Editing an antibody against a DUF1918 domain-containing protein

The target is a DUF1918 domain-containing protein from Pseudonocardiaceae, and the binder is an antibody Fv, made of the variable domains of a heavy chain (HC) and a light chain (LC). All structures and binding changes here are computed predictions, not measurements.

Target sequence: MASRTYRVTDAAGREVRAGDQVTSFRGEPATFLRVTRGTEYNGTARVLVRWQDGWEHDYYDRVFDLTVETVTDGGTTPTG

Starting design: VH: EVQLVESGGGLVQPGGSLKLSCAASGFTFSNHQIHWVRQASGKGLEWVGRIRSKANNYATAYAASMRGRLTISRDDSKNTAFLQMNSLKSDDTAMYYCVIETRLTLDQWGQGTLVTVSS VL: DIVMTQSPLSLSVTPGEPASISCRSSQSFVNNNGDTFLEWYLQKPGQSPQPLIYLESKRYSGVPDRFSGSGSGTDFTLKIIRVEAEDAGTYYCMQGAEVPFTFGQGTRLEIK

In silico complex, binder last:
Amino acid sequence: MASRTYRVTDAAGREVRAGDQVTSFRGEPATFLRVTRGTEYNGTARVLVRWQDGWEHDYYDRVFDLTVETVTDGGTTPTG
Amino acid sequence: EVQLVESGGGLVQPGGSLKLSCAASGFTFSNHQIHWVRQASGKGLEWVGRIRSKANNYATAYAASMRGRLTISRDDSKNTAFLQMNSLKSDDTAMYYCVIETRLTLDQWGQGTLVTVSS
Amino acid sequence: DIVMTQSPLSLSVTPGEPASISCRSSQSFVNNNGDTFLEWYLQKPGQSPQPLIYLESKRYSGVPDRFSGSGSGTDFTLKIIRVEAEDAGTYYCMQGAEVPFTFGQGTRLEIK
Repeated sequence: MASRTYRVTDAAGREVRAGDQVTSFRGEPATFLRVTRGTEYNGTARVLVRWQDGWEHDYYDRVFDLTVETVTDGGTTPTG
Repeated sequence: EVQLVESGGGLVQPGGSLKLSCAASGFTFSNHQIHWVRQASGKGLEWVGRIRSKANNYATAYAASMRGRLTISRDDSKNTAFLQMNSLKSDDTAMYYCVIETRLTLDQWGQGTLVTVSS
Repeated sequence: DIVMTQSPLSLSVTPGEPASISCRSSQSFVNNNGDTFLEWYLQKPGQSPQPLIYLESKRYSGVPDRFSGSGSGTDFTLKIIRVEAEDAGTYYCMQGAEVPFTFGQGTRLEIK
């Protein structure tokens, strides 16, 4: 895959990185691992988490109240 | 081994109160949401409410039919959840289950405790 | 509240034959969280409910592969390829996407 970078933020706008705790929409904590699908496919994103018992599974970002943005090299909007 | 034991059920008159307990062992109780689900004899399952973990400020939610009459609480130091029931009505007669949510699933169910509301 | 409606409410099946149980929701519940939080539970006679299916189609650990879940929009189905005597009991669907969580009214499966 191309070298895509993702920026992940929580509902308070704080950046979320690999290893950080996130909380499901039902209140159970998990460890954020990485983005598994960015928004480029259909406007939705998926994230991989590790549950307390070690089991890993991916979910849509909104299951954990996260927002995933794709960051490209250069990172600029076309304004000039 | 995960275990859940409900207690505190029994016979109570309409208008009365009961406090149900759910004692848990075999897992890290403090990280999990705790749900209560009830079932009247010969009837289906009805979600009653839940309490979130400390990480989510112990936030509660209740079924509309139960709002104002129930309080769900927990004591993580004792691995115990509680369901305080007030102003009981005959149609609250049911088996009450404590349920632990794991990985977005109602995973482990206790054996239930029977509440009978009868005059 | 999202109403979950099951059909049939009761069915009787010869051992080794297939069974199919339908669950319909009064509204879609996918769009708030992305994943479809549709779950299936079995309550065997005299026992507490046990999970069978989560996320619409994923089998819970230890559930035999003769059980499968599927769905689209507001319509969901639990299928059992070849019913066995131990499958007797009442099956419930549940949505876990929005509070209050709601169950279908149950489908009693009897073995002939």

Binder residues carry an HC or LC label, and unlabelled residues belong to the target. Numbering runs sequentially along each chain and follows no antibody scheme.

The starting design gathers around the target loop bearing F25 and R26. HC E101 and LC E39 form salt bridges with R26, while HC Q33, HC L104 and LC G96 hydrogen-bond to it. Nearby, HC R103 lies against W51 and W55 and pairs with D53. The light chain's CDR-L1 loop covers F25, Y59, Y60 and V63, and CDR-H1 reaches Q52.

1. The first trial is HC R52K + LC G34V. HC R52, in CDR-H2, hydrogen-bonds to the F25 backbone and rests against R26 and G27, while LC G34, in CDR-L1, grazes Y60. For this pair, the predicted binding verdict is favorable, and it becomes the best design so far. The lysine only brushes F25 and R26, and the valine stays at the edge of Y60. The LC E39 salt bridge and HC N56's packing against G27 disappear, but so does a close approach between the negative charges of HC E101 and target E28. Relieving that repulsion may help, though neither edit can be credited alone.

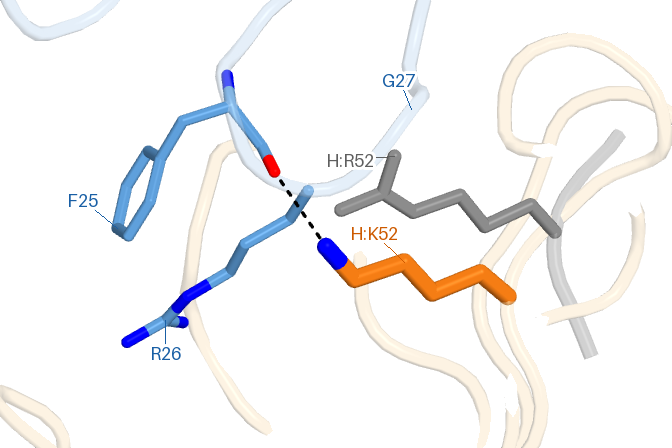
HC R52K beside F25, R26 and G27, with the old side chain in gray, the new one in orange and target residues in blue. These views use one predicted model apiece and draw its polar contacts as dashes; only those that persist from model to model count as bonds in the text.

2. Next is LC D35S + LC F101G. LC D35, in CDR-L1, forms a salt bridge with R46, hydrogen-bonds to the Y60 backbone and contacts Y59, Y60 and V63. LC F101, in CDR-L3, leans on R26. The pair seems to diminish predicted affinity sharply and is dropped. The variant cannot be placed reliably on the target, perhaps because shrinking both side chains removes too much light-chain support.

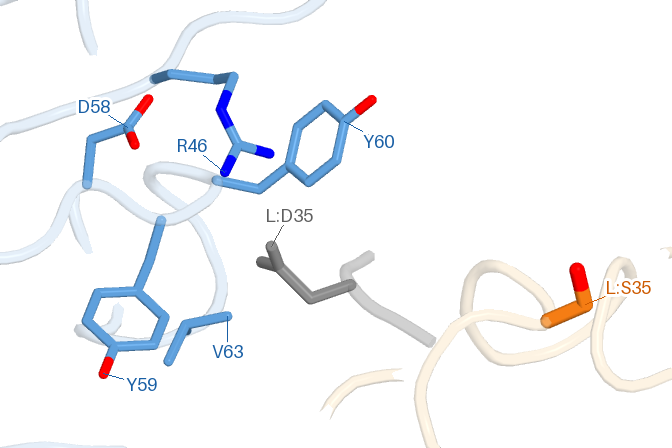
LC D35S, laid onto the earlier design's pose, with R46, D58, Y59, Y60 and V63.

3. HC E101Q changes the CDR-H3 glutamate that lies against R26 and pairs with its charge. The expected effect is that binding gets much weaker, so the glutamate stays. No trustworthy pose emerges. Glutamine has nearly the same shape but is neutral, which suggests that the negative charge facing R26 is what matters.

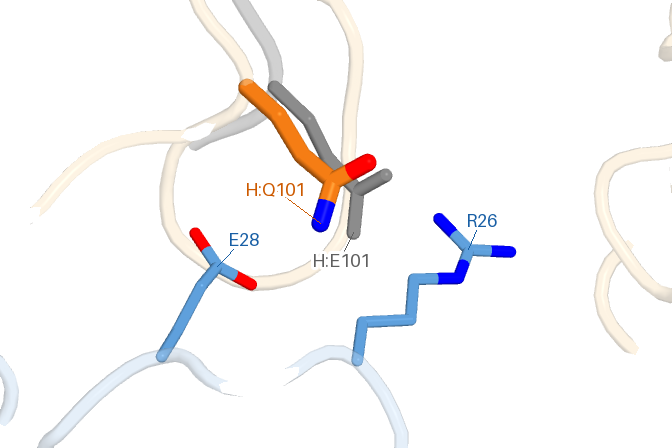
HC E101Q with target residues R26 and E28.

4. LC V34A trims the CDR-L1 valine that skims Y60. Introducing it is predicted to leave binding about the same, and the valine is retained. Alanine makes similarly faint contact, so the valine's extra methyl groups probably contribute little.

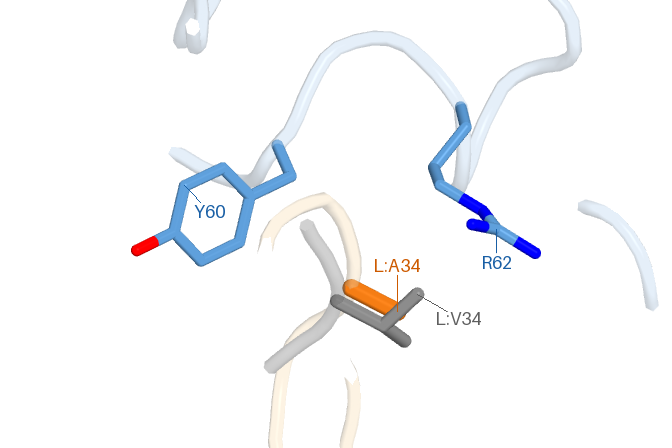
LC V34A near Y60 and R62.

5. HC R103S replaces the CDR-H3 arginine that lies across W51 and W55, forms a salt bridge with D53 and hydrogen-bonds through its backbone to E28. The computed binding outcome, against the best design so far, is a large loss, and the edit is discarded. The new contacts are uncertain, but serine is probably too short to cover the tryptophans or reach D53.

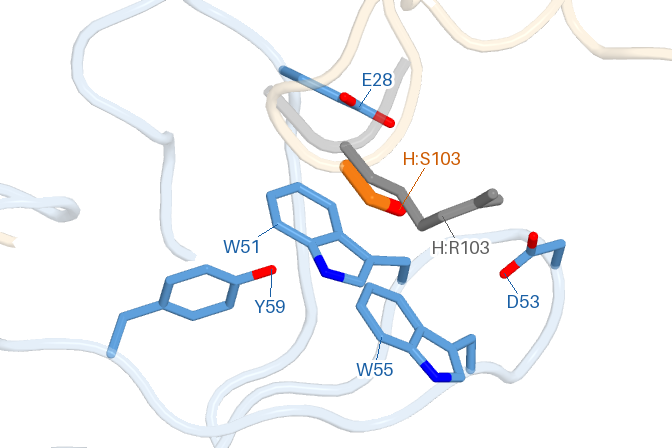
HC R103S with E28, W51, D53, W55 and Y59.

6. HC T102I alters the neighboring CDR-H3 threonine, which touches E28 only lightly. This variant's affinity is estimated to be higher than that of the best design so far, and the edit is carried forward. Isoleucine has the same glancing contact, so the interface does not explain the gain. A larger, nonpolar branched side chain might help the loop hold its shape.

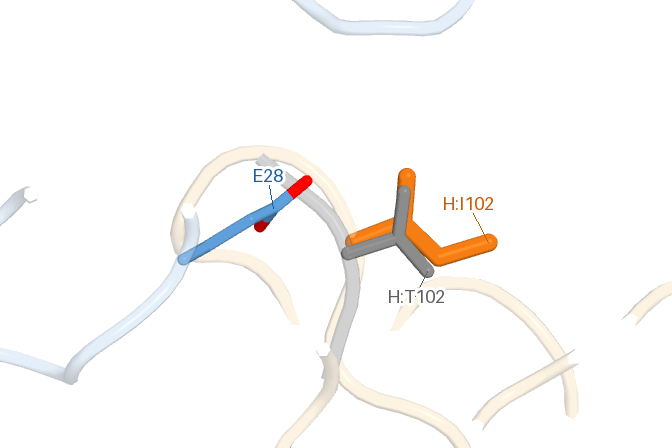
HC T102I beside target residue E28.

7. HC R103T + LC N33Q changes the arginine that contacts E28, W51, D53 and W55, along with a CDR-L1 asparagine now on the fringe of T44, Y60 and R62. Here the predicted binding verdict is strongly unfavorable, and neither edit is kept. The pose is unresolved. Threonine plausibly shares serine's lack of reach, although the light-chain edit may contribute too.

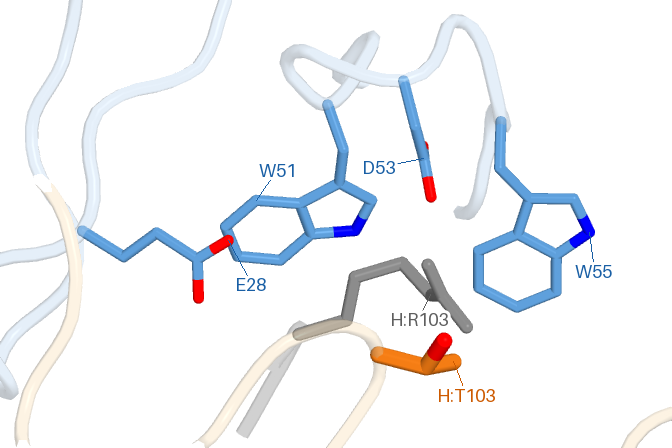
HC R103T, laid onto the earlier design's pose, with E28, W51, D53 and W55.

8. HC R103K puts another long, positive side chain in place of the arginine beside W51, D53 and W55. It seems to diminish modelled affinity, so the arginine remains. Lysine preserves the tryptophan contacts, the D53 salt bridge and the backbone hydrogen bond to E28, leaving no obvious explanation. Charge alone appears insufficient, and arginine's flat end may fit this surface better.

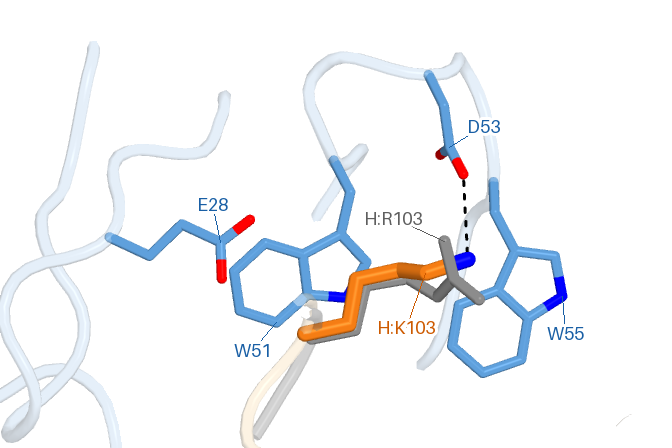
HC R103K among E28, W51, D53 and W55.

9. HC R103K + LC N32D + LC F37H combines that lysine with edits in CDR-L1, where LC N32 brushes T44 and Y60 and LC F37 nestles against F25 and V63. Binding is expected to get far weaker, and the set is rejected. There is no dependable structure to inspect. Since the drop exceeds that for lysine alone, the light-chain edits probably add a cost, perhaps by setting a polar histidine against a hydrophobic patch.

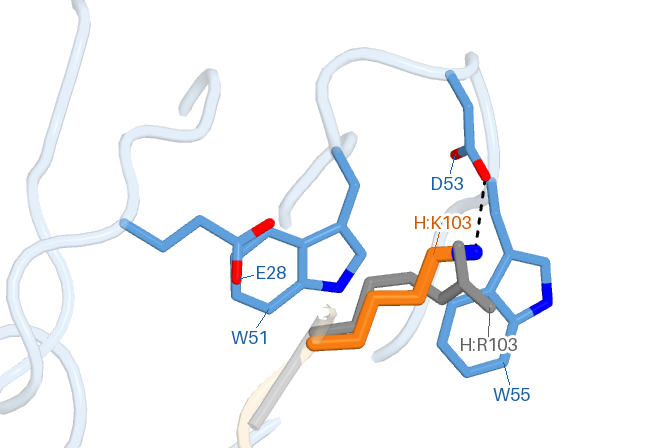
The HC R103K edit of this trial, with E28, W51, D53 and W55.

10. HC Q33W puts a bulky ring in place of the CDR-H1 glutamine resting on R26. Introducing it is predicted to lower binding greatly, so it is left behind. The tryptophan spreads over R26, G27 and E28, and new contacts appear elsewhere with S24, R26 and R62. However, HC R103 loses its backbone hydrogen bond to E28. The ring may disturb the seating of CDR-H3 in a way that extra contact cannot repay.

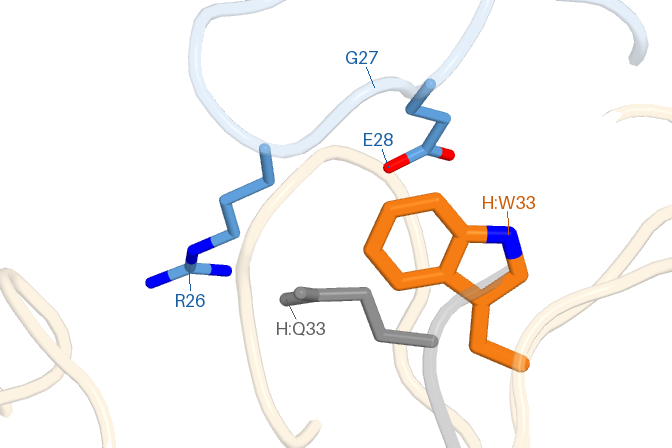
HC Q33W alongside R26, G27 and E28.

11. HC N31Q + HC E101Y changes a CDR-H1 asparagine that touches P29 and hydrogen-bonds to Q52, plus the glutamate paired with R26. The modelled binding outcome is a heavy loss, and the best design so far stands. The glutamine holds Q52 but leaves P29. The tyrosine contacts and hydrogen-bonds to R26 without a salt bridge, and HC L104's backbone bond moves from R26 to E28. As in trial 3, the missing charge is a likely cause.

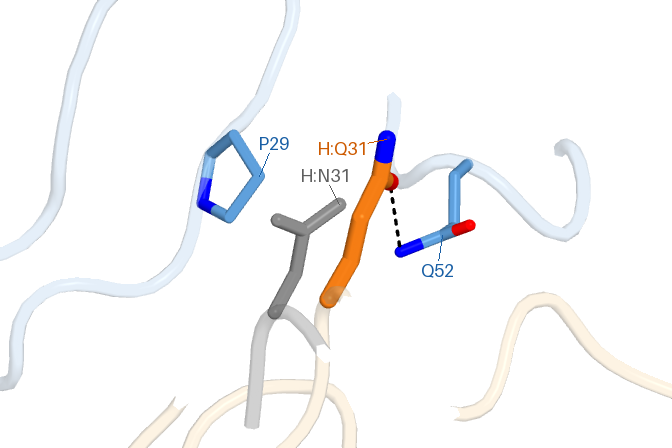
HC N31Q with P29 and Q52.

12. The next trial is HC A55L + HC R103H + HC T105R. HC A55, in CDR-H2, has no stable target contact, HC R103 occupies the W51, D53 and W55 patch, and HC T105, in CDR-H3, grazes R26. Affinity is estimated to be higher than for the best design so far, and all three edits are adopted. Histidine retains the packing and the backbone bond to E28, trading the salt bridge for hydrogen bonds to E28 and D53. HC R105 settles against W55, and HC L55 skims T23 and G27. Fuller engagement of this aromatic, acidic patch may explain the gain, but no edit is isolated.

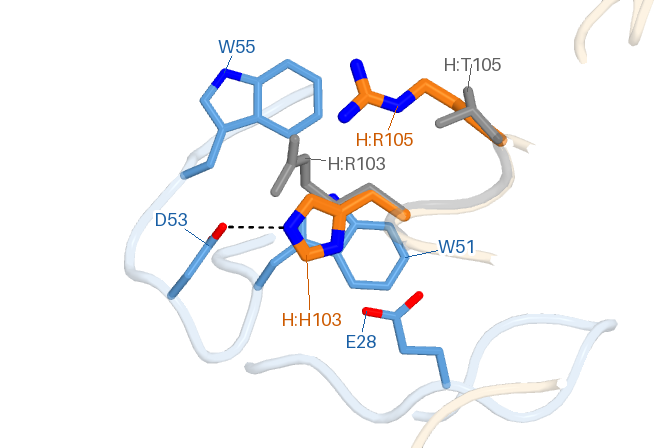
HC R103H + HC T105R with E28, W51, D53 and W55.

13. LC F37Y adds a hydroxyl to the CDR-L1 ring lying against F25 and V63. The computed binding verdict is unfavorable, so phenylalanine stays. Tyrosine keeps F25 but loses V63, while in CDR-L2, LC L55 parts from Y59 and LC K58 from H57. Accommodating a polar group in this hydrophobic spot may shift the light chain.

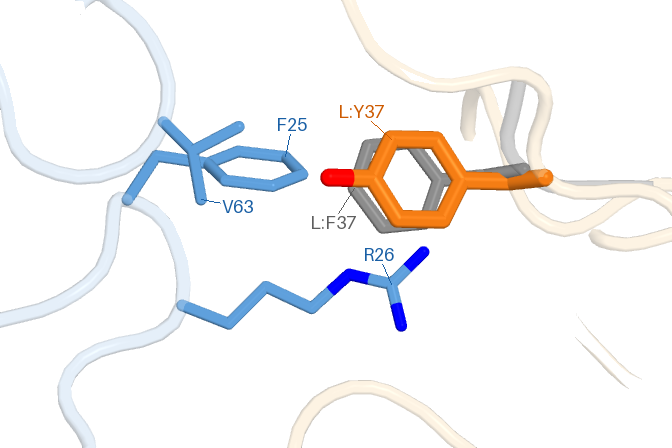
LC F37Y beside F25, R26 and V63.

14. HC K52F + HC I102L + LC D35M comes next. HC K52 lightly touches F25 and R26, and HC I102 brushes E28. LC D35 pairs with R46, contacts Y59 and Y60 and bonds to the Y60 backbone. The combination seems to diminish predicted affinity severely and is set aside. The phenylalanine meets R26 and the leucine grazes E28 and D53, but methionine retains only a faint touch on Y60. Losing the aspartate's polar contacts is a plausible cause, though the other edits may share responsibility.

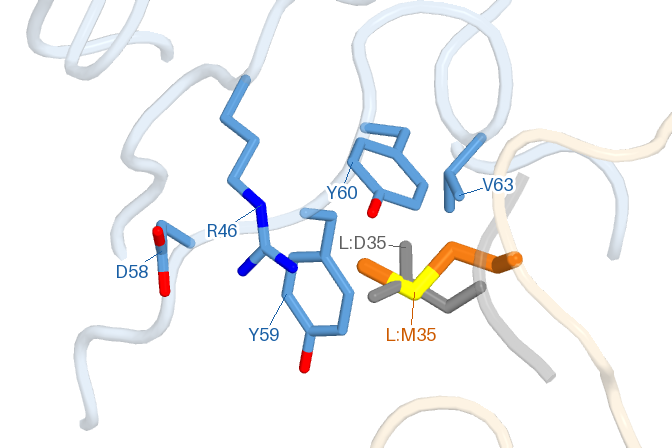
LC D35M with R46, D58, Y59, Y60 and V63.

15. HC H103Y + HC L104I + LC F101L alters the center of the interface. HC H103 engages E28, W51, D53 and W55, and LC F101 rests on R26. HC L104 sits among S24, F25, R26, W51 and Y59, with a backbone hydrogen bond to R26. The expected effect is weaker binding, and none of the edits is kept. Tyrosine still covers its patch and bonds to D53. Isoleucine, however, loses Y59 and the R26 bond, and LC L101 hardly reaches R26. A looser fit around R26 may outweigh whatever the tyrosine offers.

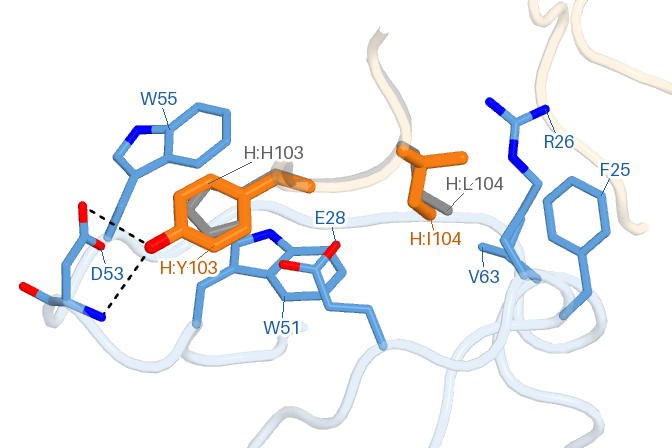
HC L104I + HC H103Y with F25, R26, E28, W51, D53, W55 and V63.

16. HC L55V + LC V34A + LC D35E changes the leucine skimming T23 and G27, the valine bordering Y60, R62 and V63, and the aspartate engaging R46, Y59 and Y60. Introducing these is predicted to leave binding roughly intact, and the best design so far is unchanged. HC V55 rests on G27, and LC A34 grazes Y60. Glutamate preserves the R46 salt bridge and the Y60 backbone bond, which may be why the set is tolerated despite less packing at Y59, V63 and R26.

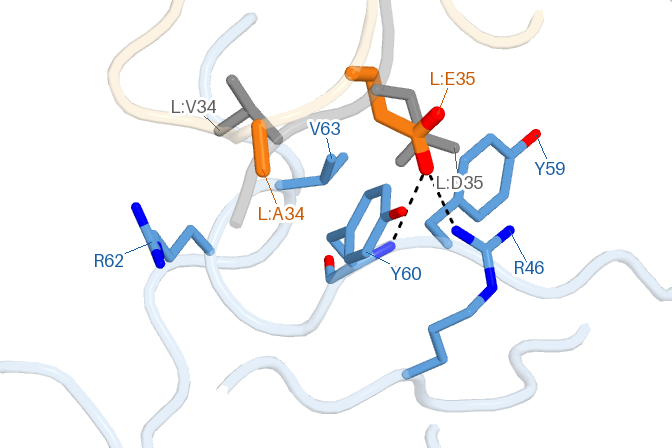
LC D35E + LC V34A with R46, Y59, Y60, R62 and V63.

17. HC K52R + LC D35N + LC F101H replaces the lysine brushing F25 and R26, the aspartate paired with R46, and the ring against R26. The predicted binding outcome is a wash, and the edits are not carried forward. The restored arginine bonds to the F25 backbone, while histidine only skims R26 and HC L104 loses its bond there. Asparagine gives up the salt bridge but keeps Y59, Y60 and the Y60 backbone bond. That bond may matter more than the charge, unless the arginine is compensating.

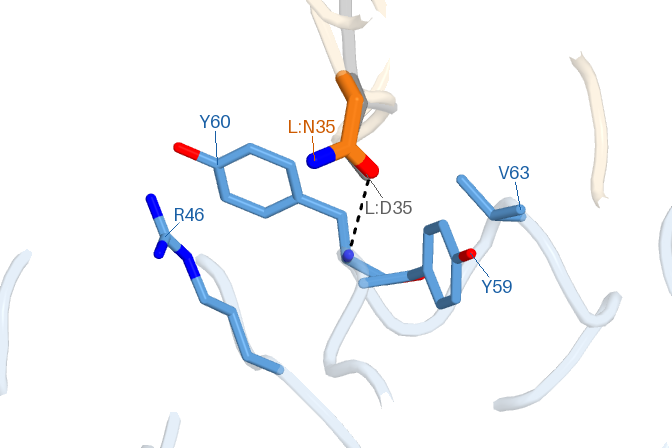
LC D35N with R46, Y59, Y60 and V63.

18. LC F37Y + LC Y54E changes the ring against F25 and V63 and a framework tyrosine lying on W55. Affinity is estimated to be far lower than for the best design so far, and both edits are dropped. LC Y37 again loses V63, and the glutamate makes no lasting contact. HC R105 also leaves W55 and LC D35 loses R46 and Y59, although LC E39 regains its salt bridge with R26. The drop exceeds that of trial 13, suggesting that aromatic cover for W55 matters.

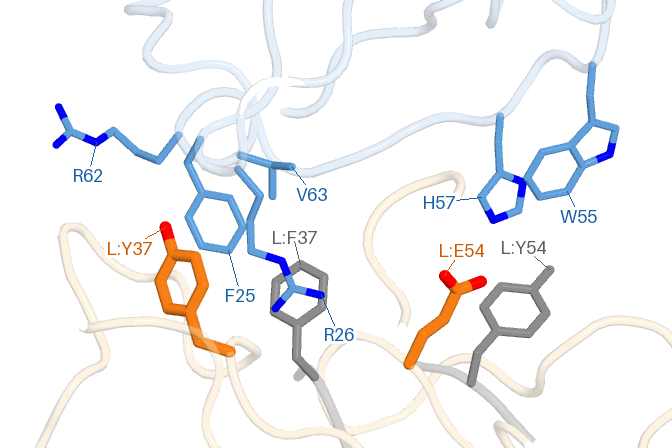
LC F37Y + LC Y54E with F25, R26, W55, H57, R62 and V63.

The best design overall comes from trial 12 and carries HC R52K + HC A55L + HC T102I + HC R103H + HC T105R + LC G34V. It is predicted to bind far better than the starting design, and its interface is modelled with confidence.

Final design: VH: EVQLVESGGGLVQPGGSLKLSCAASGFTFSNHQIHWVRQASGKGLEWVGRIKSKLNNYATAYAASMRGRLTISRDDSKNTAFLQMNSLKSDDTAMYYCVIEIHLRLDQWGQGTLVTVSS VL: DIVMTQSPLSLSVTPGEPASISCRSSQSFVNNNVDTFLEWYLQKPGQSPQPLIYLESKRYSGVPDRFSGSGSGTDFTLKIIRVEAEDAGTYYCMQGAEVPFTFGQGTRLEIK

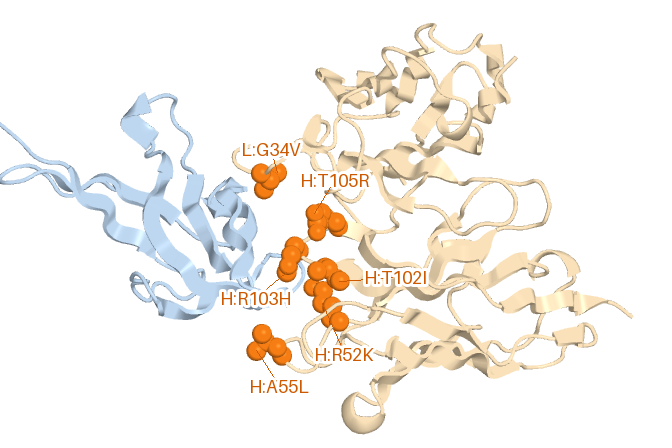
The whole final complex, with the target in pale blue, the binder in pale orange and side chains that differ from the start as orange spheres.

Against this target, the predictions favor a negative charge at HC 101 facing R26, with HC L104 and LC F101 close around that arginine and a modest side chain such as glutamine at HC 33. The W51, D53 and W55 patch appears to suit a side chain at HC 103 that can both lie against rings and make polar contacts: arginine, or histidine in the company of HC R105 and HC L55. LC Y54 adds aromatic cover for W55. At LC 35, aspartate, glutamate and asparagine all reach the Y60 backbone, though the latter two appear only in combinations. Phenylalanine is favored at LC 37 against F25 and V63, and isoleucine over threonine at HC 102.

The predictions argue against neutralizing HC E101, putting tryptophan at HC 33, using a short side chain or lysine at HC 103, or adding a hydroxyl to LC F37. With less certainty, since they come with other edits, they also disfavor serine or methionine at LC 35 and glutamate at LC 54.